# Reading an antibody interface, one mutant at a time

The starting design is an antibody Fv that sits across helices, strands and loops of a nucleotidyltransferase domain-containing protein from Variovorax. Its heavy chain meets acidic residues and exposed tryptophans, while its light chain rests near the start of a helix.

Target: MPALLRRPIGDILRDRSDARRAFLRPQIERTLVELRRNGVTCEVIGSFARVNETIDAETDLDILVERKGALTEGEIWNLAWSNLTDVDVDLVFAEHLPPRKVALMKEHARG

Starting design: VH: QVQLVQSGAEVKKPGASVKVSCKASGYNFTRAEMHWVRQAPGQGLEWMGYIKAKDDAIKYNEKFKGKATMTSDTSASTAYMELSSLRSDDTAVYYCARFNKRILSLDYWGQGTTVTVSS VL: DIVMTQSPSTLSASVGDRVTITCKASQSISKFLAWYQQKPGKAPKLLISDATSLQSGVPSRFSGSGSGTEFTLTISSLQPDDFATYFCQQIDVFPFTFGQGTKLEIK

Here is the predicted structure of the unmutated complex.
């Protein structure tokens, strides 16, 4: 019998989520540092930002880009993919959204 | 397999409106941008804008603001583009295309919808 | 808007020829350029992404090169299936403009 059949499934999924968050943290931190060094105003939003939310291998890393600084969208995507090799990335550009939607995304990320 | 299936050809009179649909299958519709591209008879391709359902993000090429309205229905995995106040120079083939963020390109295209505006 | 200028506008060539199509951007777009093939009555088909990356299922006789403002699409030995119109597109700065197209015709 696999050990998974002997524990509550919710505990197993949380352990996997915590391990994945810890694994990805260095890549995420480096990406944010590199973007900000180029003048990009950005923050993690969505499931990754809400630390109590369970994530899995299918969960996108959502990064809100409030200001592009000196970079173009293409350059921001290139930088993200160069640093984030183990997770699917979704860039959310604030300039493409109503300001109210941006505010809600930032508020929801704080939990 | 990724497929984009568009609604059929439309013939309209000046001043009318038309709504083109693009039904997606084979991928996560809400997480991908759907771009719209037009091609007037005998002419090149013109980028119109995109919609992304997950974020409610919409970007129009300024040329088409007020002419085109992009919407989507996530429960039907369908993107829509409505053209209003049609003129004869709106006669074109209209394509939907999926944006692949991994390669920054339009990797799958609908078959196109011919919209003809004539008196 | 970034203007993408293709040359030539029309190219006549024979099967077996080496063909080069050029795309110039009005400002640097780094490597953020795609090439598409379009046959009459059909939707465009992606050939090359990131200026040089050949898409799966595209014959190896197609290649892309360039960065910054000047890009080329090369067909090393032209086949009958390659007679079509070719478009470049920049995906760096909104609006994501296309070149005007290059029609490749049989001589």
């Amino acid at each position: 019998m696999p050990a998974l059949l002997r524990r509550p499934i919710g505990d197993i999924l949380r352990d996997r989520s915590d391990a994945r968050r810890a694994f990805l943290r260095p890549q995420i931190e480096r990406t944010l540092v590199e973007l900000r060094r180029n003048g990009v105003t950005c923050e993690v939003i969505g499931s990754f930002a809400r630390v109590n939310e369970t994530i899995d291998a299918e969960t996108d890393l959502d990064i809100l880009v409030e200001r592009k600084g000196a970079l173009t969208e293409g350059e921001i995507w290139n930088l993200a993919w160069s640093n984030l090799t183990d997770v699917d990335v979704d860039l959310v550009f604030a300039e493409h959204l109503p300001p109210r939607k941006v505010a809600l995304m930032k508020e929801h990320a704080r939990g | 397999q990724v497929q984009l299936v568009q609604s059929g050809a439309e013939v309209k009179k000046p001043g009318a409106s038309v709504k083109v649909s693009c039904k997606a299958s084979g991928y996560n519709f809400t997480r991908a941008e759907m771009h719209w591209v037009r091609q007037a008879p005998g002419q090149g391709l013109e980028w119109m804008g995109y919609i992304k359902a997950k974020d409610d993000a919409i970007k129009y090429n300024e040329k088409f603001k007020g002419k085109a309205t992009m919407t989507s229905d996530t429960s039907a995995s369908t993107a829509y583009m409505e053209l209003s106040s049609l003129r004869s120079d709106d006669t074109a083939v209209y394509y939907c295309a999926r944006f692949n963020k991994r390669i920054l390109s339009l990797d799958y295209w609908g078959q196109g919808t011919t919209v003809t505006v004539s008196s | 808007d970034i203007v993408m200028t293709q040359s030539p506008s029309t190219l006549s060539a024979s099967v077996g020829d080496r063909v080069t199509i050029t795309c110039k951007a009005s400002q640097s777009i780094s490597k953020f350029l795609a090439w598409y093939q379009q046959k009459p009555g059909k939707a465009p088909k992606l050939l090359i992404s990131d200026a040089t990356s050949l898409q799966s299922g595209v014959p190896s006789r197609f290649s892309g090169s360039g960065s910054g403002t000047e890009f080329t699409l090369t067909i090393s030995s032209l086949q009958p299936d390659d007679f079509a119109t070719y478009f470049c597109q920049q995906i760096d700065v909104f609006p994501f403009t296309f070149g005007q197209g290059t029609k490749l015709e049989i001589k």

All structures and outcomes here are computed predictions, plausible but not measured. Numbering is sequential along each chain. Antibody residues are labelled heavy or light, and unlabelled residues belong to the target. The parent is the best design so far.

## 1. What do heavy K101L/light F94Q do?

Heavy K101 lies against W77, W81 and V89 and forms a salt bridge with D88. Light F94 touches E73 and H96.

Result: Predicted affinity is far lower, and no reliable pose emerges. Losing the salt bridge may matter, but either substitution could be responsible.

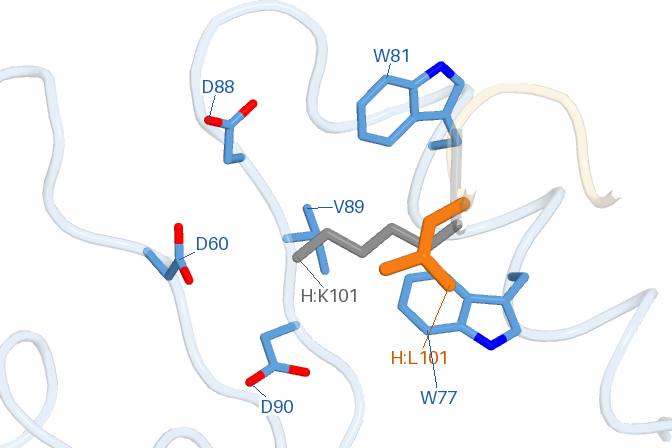
Heavy K101L near W77, W81 and D88, with the old side chain gray, the new one orange and target residues blue. Here and below, any dashes link polar atoms that lie close in one sampled model; the text counts only contacts that most of the models share.

## 2. What about light F94S?

This aromatic ring in CDR-L3 rests against E73 and H96.

Result: The mutant is a far better predicted binder and becomes the parent. Serine hydrogen-bonds to E73, suggesting that this carboxylate prefers a polar partner to a hydrophobic ring.

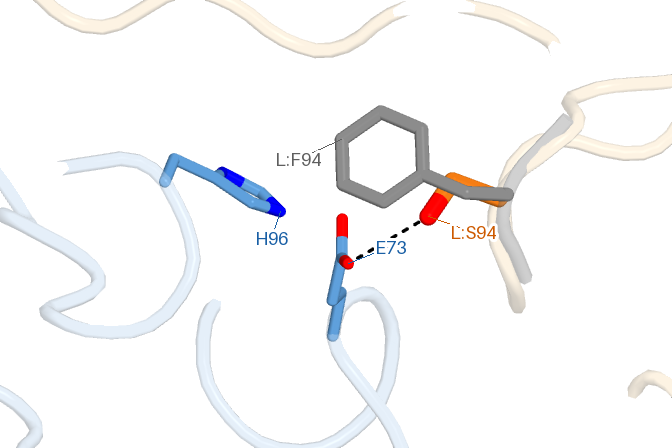
Light F94S beside E73 and H96.

## 3. How does heavy R102K/light S30F fare?

Heavy R102 leans on W81 and pairs with D88. Light S30 grazes E75.

Result: The pair is predicted to be very harmful. Lysine keeps arginine's partners, phenylalanine brushes N78, and heavy A57 gains contact with L97. These contacts do not explain the drop.

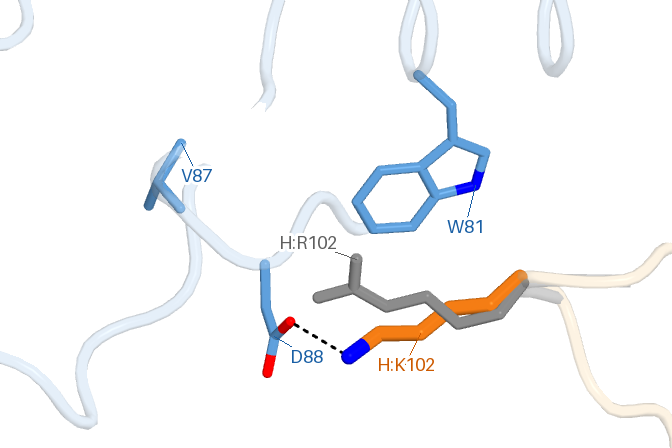
Heavy R102K beside W81 and D88.

## 4. What does heavy L104V change?

This CDR-H3 leucine sits against W77.

Result: Predicted affinity is much lower, with no dependable pose. Valine is also hydrophobic, but it is shorter and branches closer to the backbone, so it may not reach the tryptophan.

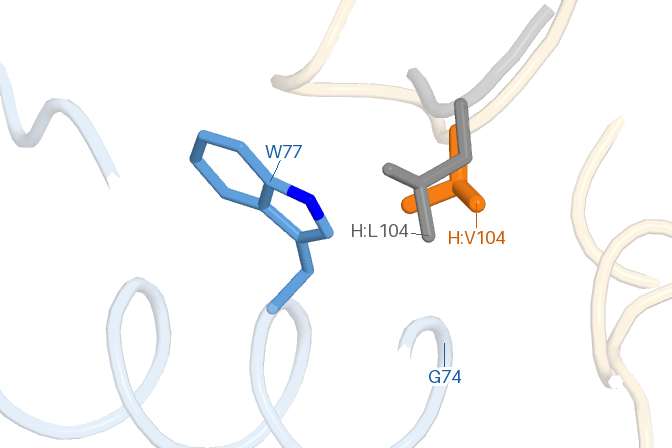
Heavy L104V near G74 and W77.

## 5. What happens with heavy R31K/light F96W?

Heavy R31 pairs with D60 and hydrogen-bonds to the E58 backbone. Light F96 only skims E73.

Result: The pair is predicted to be harmless, and the parent stays. Lysine keeps the D60 salt bridge without the E58 bond, tryptophan remains peripheral, and light D92 gains a bond to the G74 backbone. Either positive side chain seems to suit D60.

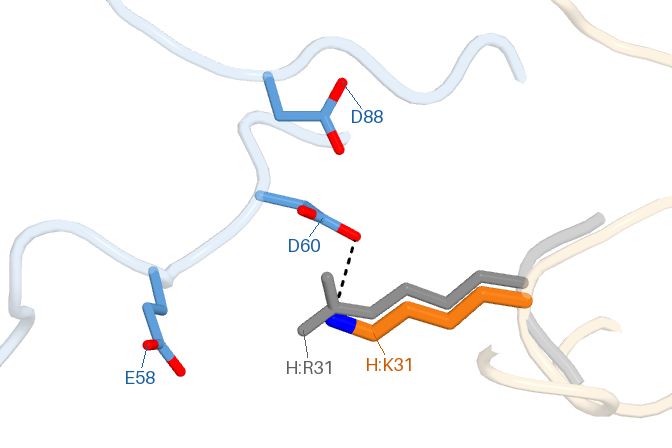
Heavy R31K near E58, D60 and D88.

## 6. What about heavy D56N/heavy K101R/light F32W?

Heavy D56 pairs with the target's K101. The antibody's heavy K101 engages W77, W81, D88 and V89, while light F32 covers G74, E75 and N78.

Result: This is a much poorer predicted binder whose placement is uncertain. Lost charge or added bulk could be the cause.

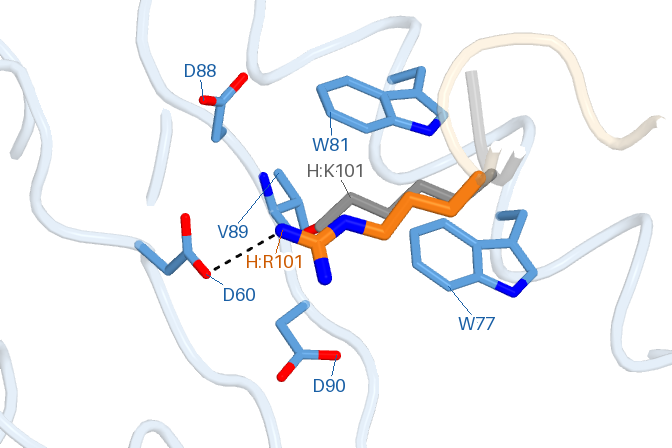
Heavy K101R among W77, W81, D88 and V89.

## 7. How does heavy R31K/heavy D55T/light S94T fare?

Heavy R31 engages E58 and D60. Heavy D55 touches V92 and M105 near the similarly charged D90, and light S94 hydrogen-bonds to E73.

Result: Predicted affinity is far lower. Heavy K31 pairs with D60 and D88, and heavy T55 bonds through its backbone to target K101, but light T94 hardly reaches E73. That lost hydrogen bond may outweigh the relief of charge repulsion, though no substitution is isolated.

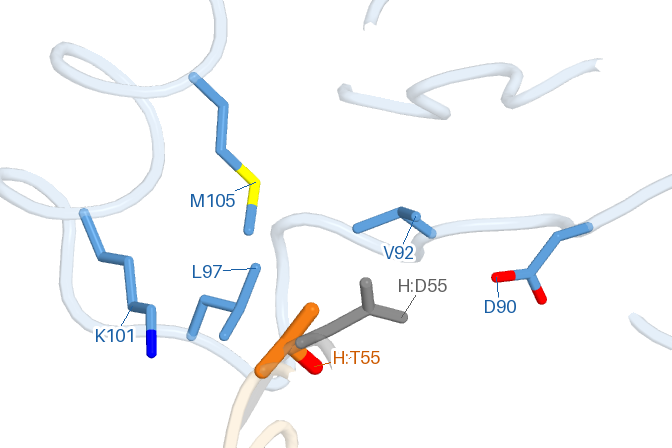
Heavy D55T near target D90, V92, K101 and M105.

## 8. What do heavy D55S/heavy R102W/light D92G do?

Heavy D55 lies near D90, and heavy R102 engages W81 and D88. Light D92 hydrogen-bonds to T72 and, backbone to backbone, to E73 and G74.

Result: Together they are predicted to be very harmful, leaving no clear pose. Tryptophan cannot form the salt bridge, and glycine may loosen CDR-L3.

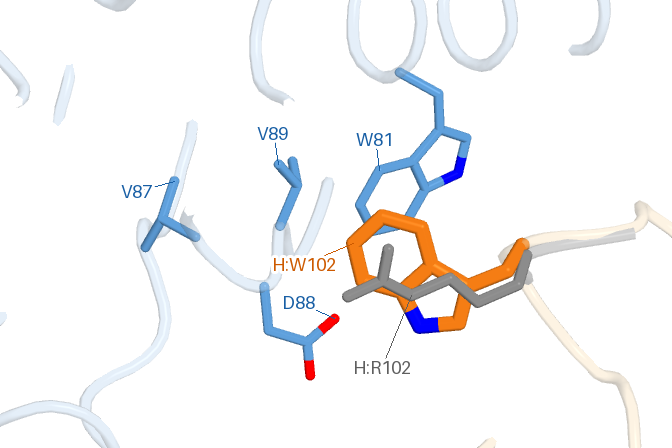
Heavy R102W near W81 and D88, overlaid on the parent's pose.

## 9. What happens with heavy R31K/light V93T?

Heavy R31 contacts E58 and D60, and light V93 rests on T72.

Result: Predicted affinity is higher, and both substitutions enter the parent. Lysine retains the D60 salt bridge. Threonine only brushes T72 and E73, but neighbouring light S94 gains a backbone hydrogen bond to E73, so the loop may sit more favorably.

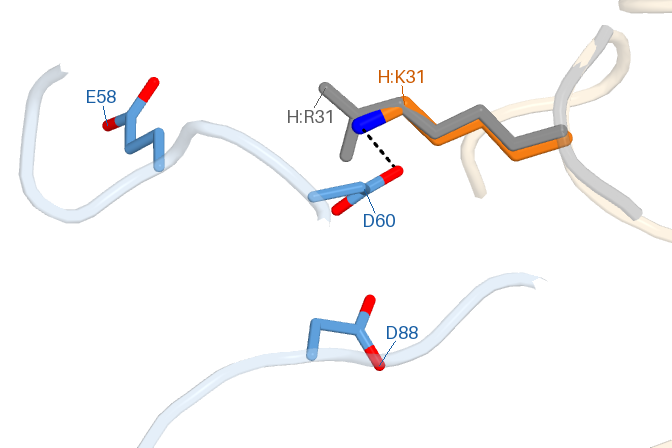
Heavy R31K beside E58, D60 and D88.

## 10. What about heavy L104P/light S94F?

Heavy L104 touches W77. Light S94 bonds to E73 through its side chain and backbone.

Result: The mutant is a far poorer predicted binder. Proline makes no lasting target contact, and phenylalanine meets E73 and H96 without serine's hydrogen bonds. Light S30 and light F96 also lose contacts. Earlier single substitutions at both positions suggest that each change contributes.

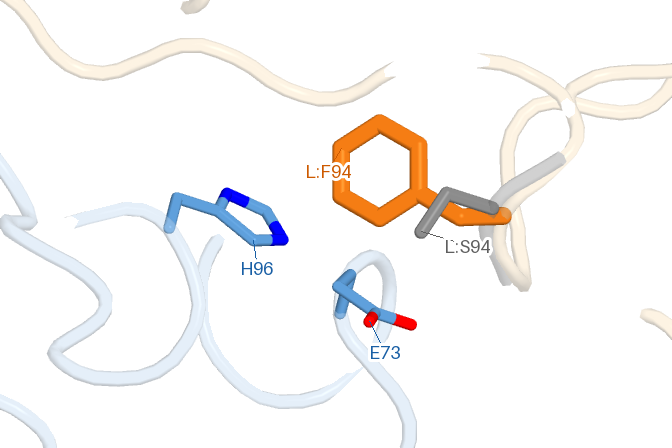
Light S94F beside E73 and H96.

## 11. How does heavy K52I/heavy L104F/light S94F fare?

Heavy K52 pairs with D90 and bonds to the L91 backbone. Heavy L104 meets W77, and light S94 bonds to E73.

Result: Predicted affinity is much lower, and the pose is unresolved. Placing hydrophobic side chains opposite D90 and E73 is a plausible cause. The effect of heavy L104F cannot be separated out.

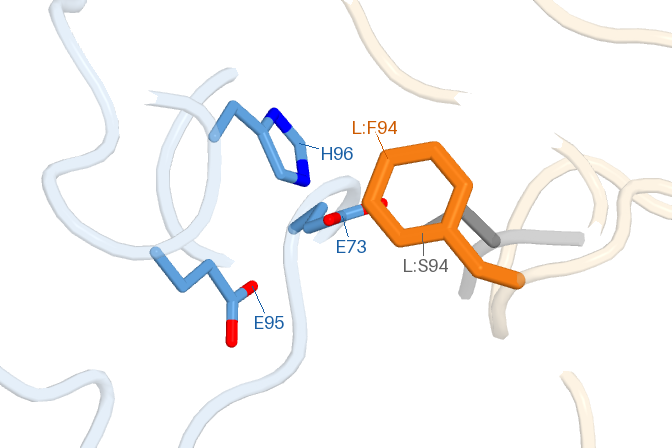
Light S94F near E73 and H96, overlaid on the parent's pose.

## 12. What do heavy I58R/light F32N/light S94K do?

Heavy I58 shares a backbone hydrogen bond with H96. Light F32 covers G74, E75 and N78, and light S94 bonds to E73.

Result: The combination is predicted to be helpful and becomes the parent. Heavy R58 keeps the backbone bond, light N32 hydrogen-bonds to N78, and light K94 forms a salt bridge with E73 while touching H96. Heavy A57 also meets L97. Together these gains apparently outweigh contacts lost at heavy D56, light S30 and light F96.

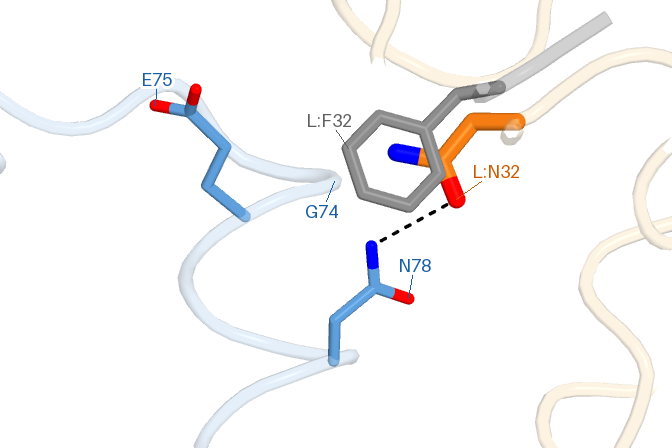
Light F32N beside G74, E75 and N78.

## 13. What does heavy R58Y change?

Heavy R58 holds H96 backbone to backbone.

Result: Predicted affinity is about the same, so arginine stays. Tyrosine keeps that bond while nearby CDR-H2 contacts reshuffle. A main-chain interaction probably explains the tolerance.

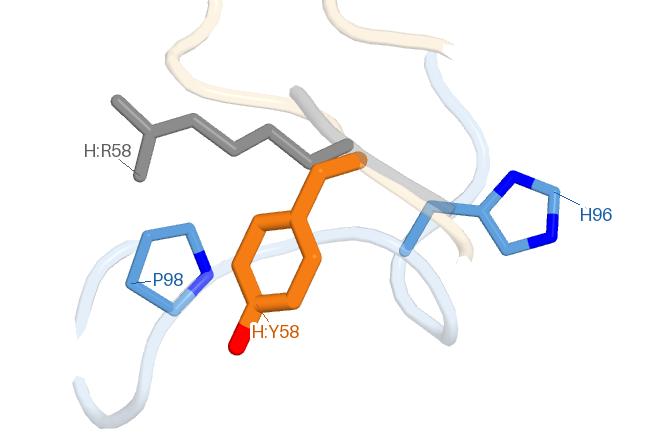
Heavy R58Y near H96 and P98.

## 14. What about light D92L?

Light D92 hydrogen-bonds to T72 and the backbone of E73 and G74.

Result: This substitution alone is predicted to be very harmful, and no convincing pose remains. Leucine's side chain cannot hydrogen-bond, and the start of a helix, with its exposed amides, likely suits aspartate better.

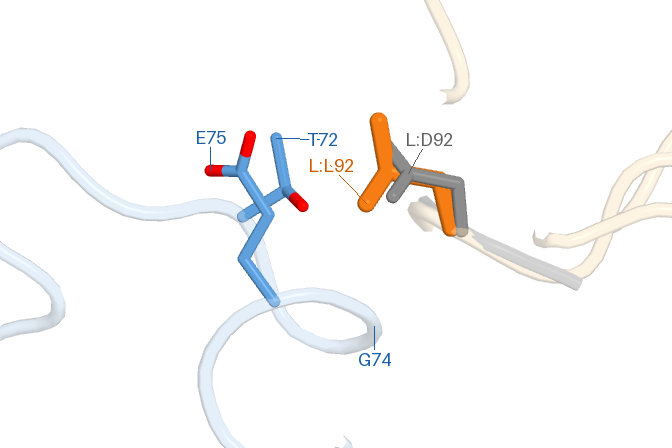
Light D92L near T72, G74 and E75, overlaid on the parent's pose.

## 15. What happens with heavy K31R/light N32R?

Heavy K31 pairs with D60 and D88 and bonds to the E58 backbone. Light N32 touches G74 and bonds to N78.

Result: Predicted affinity hardly moves, and the parent stays. Light R32 adds an E75 salt bridge, but heavy R31 keeps only D60, CDR-L3 loses some contacts, and heavy E33 approaches the like-charged E73. Gains and losses may cancel.

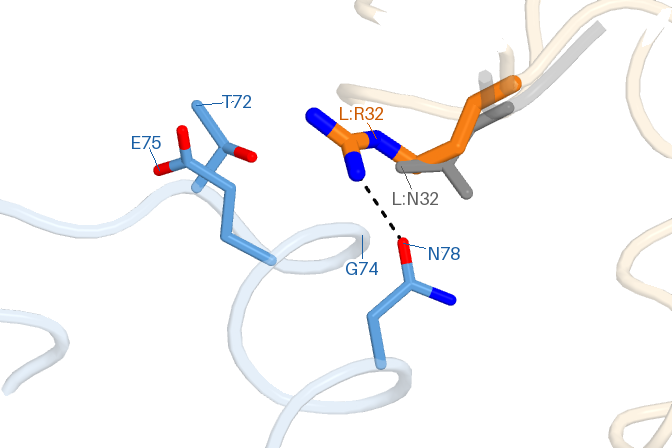
Light N32R beside G74, E75 and N78.

## 16. How does heavy D56W/light I91T fare?

Heavy D56 now only grazes target L97 and K101, and light I91 skims G74.

Result: The pair is predicted to be harmless but brings no gain and is not kept. Light D92 loses its backbone bond to E73, yet both new side chains stay peripheral, which may explain the tolerance.

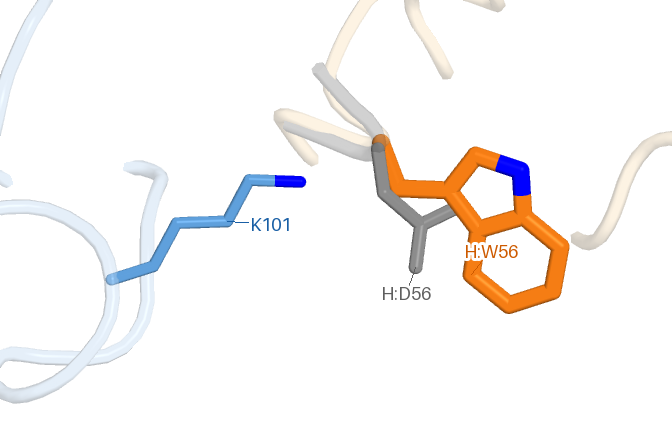
Heavy D56W near target K101.

## What this target wants

The best design is mutant 12, a far better predicted binder than the start. It carries heavy R31K/I58R and light F32N/V93T/F94K.

Final design: VH: QVQLVQSGAEVKKPGASVKVSCKASGYNFTKAEMHWVRQAPGQGLEWMGYIKAKDDARKYNEKFKGKATMTSDTSASTAYMELSSLRSDDTAVYYCARFNKRILSLDYWGQGTTVTVSS VL: DIVMTQSPSTLSASVGDRVTITCKASQSISKNLAWYQQKPGKAPKLLISDATSLQSGVPSRFSGSGSGTEFTLTISSLQPDDFATYFCQQIDTKPFTFGQGTKLEIK

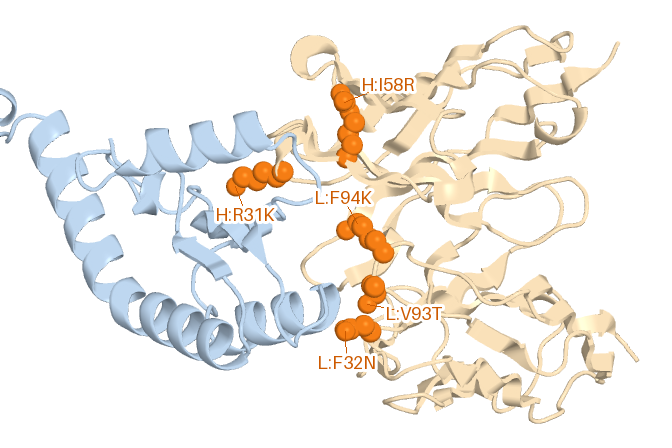
The final complex, with the target pale blue, the antibody pale orange and side chains that differ from the start as orange spheres.

The predictions favor positive side chains facing the acidic patch of D60, D62, D88 and D90: lysine at heavy 52, 54 and 101, arginine at heavy 102, and either at heavy 31. Heavy 101 and 102 also lie against W81, while W77 is best served by leucine at heavy 104.

Along the helix, they favor polar partners: aspartate at light 92 for T72, lysine or serine at light 94 for E73, and asparagine or arginine at light 32 for N78. Heavy Y50 and heavy K59 contact H96 but were never varied. Heavy 58, which bonds through its backbone, and peripheral heavy 56 appear tolerant.

The clearest things to avoid are valine at heavy 104, leucine at light 92 and phenylalanine at light 94. Hydrophobic replacements for the heavy chain's positive residues also look unfavorable, although they appear only alongside other substitutions.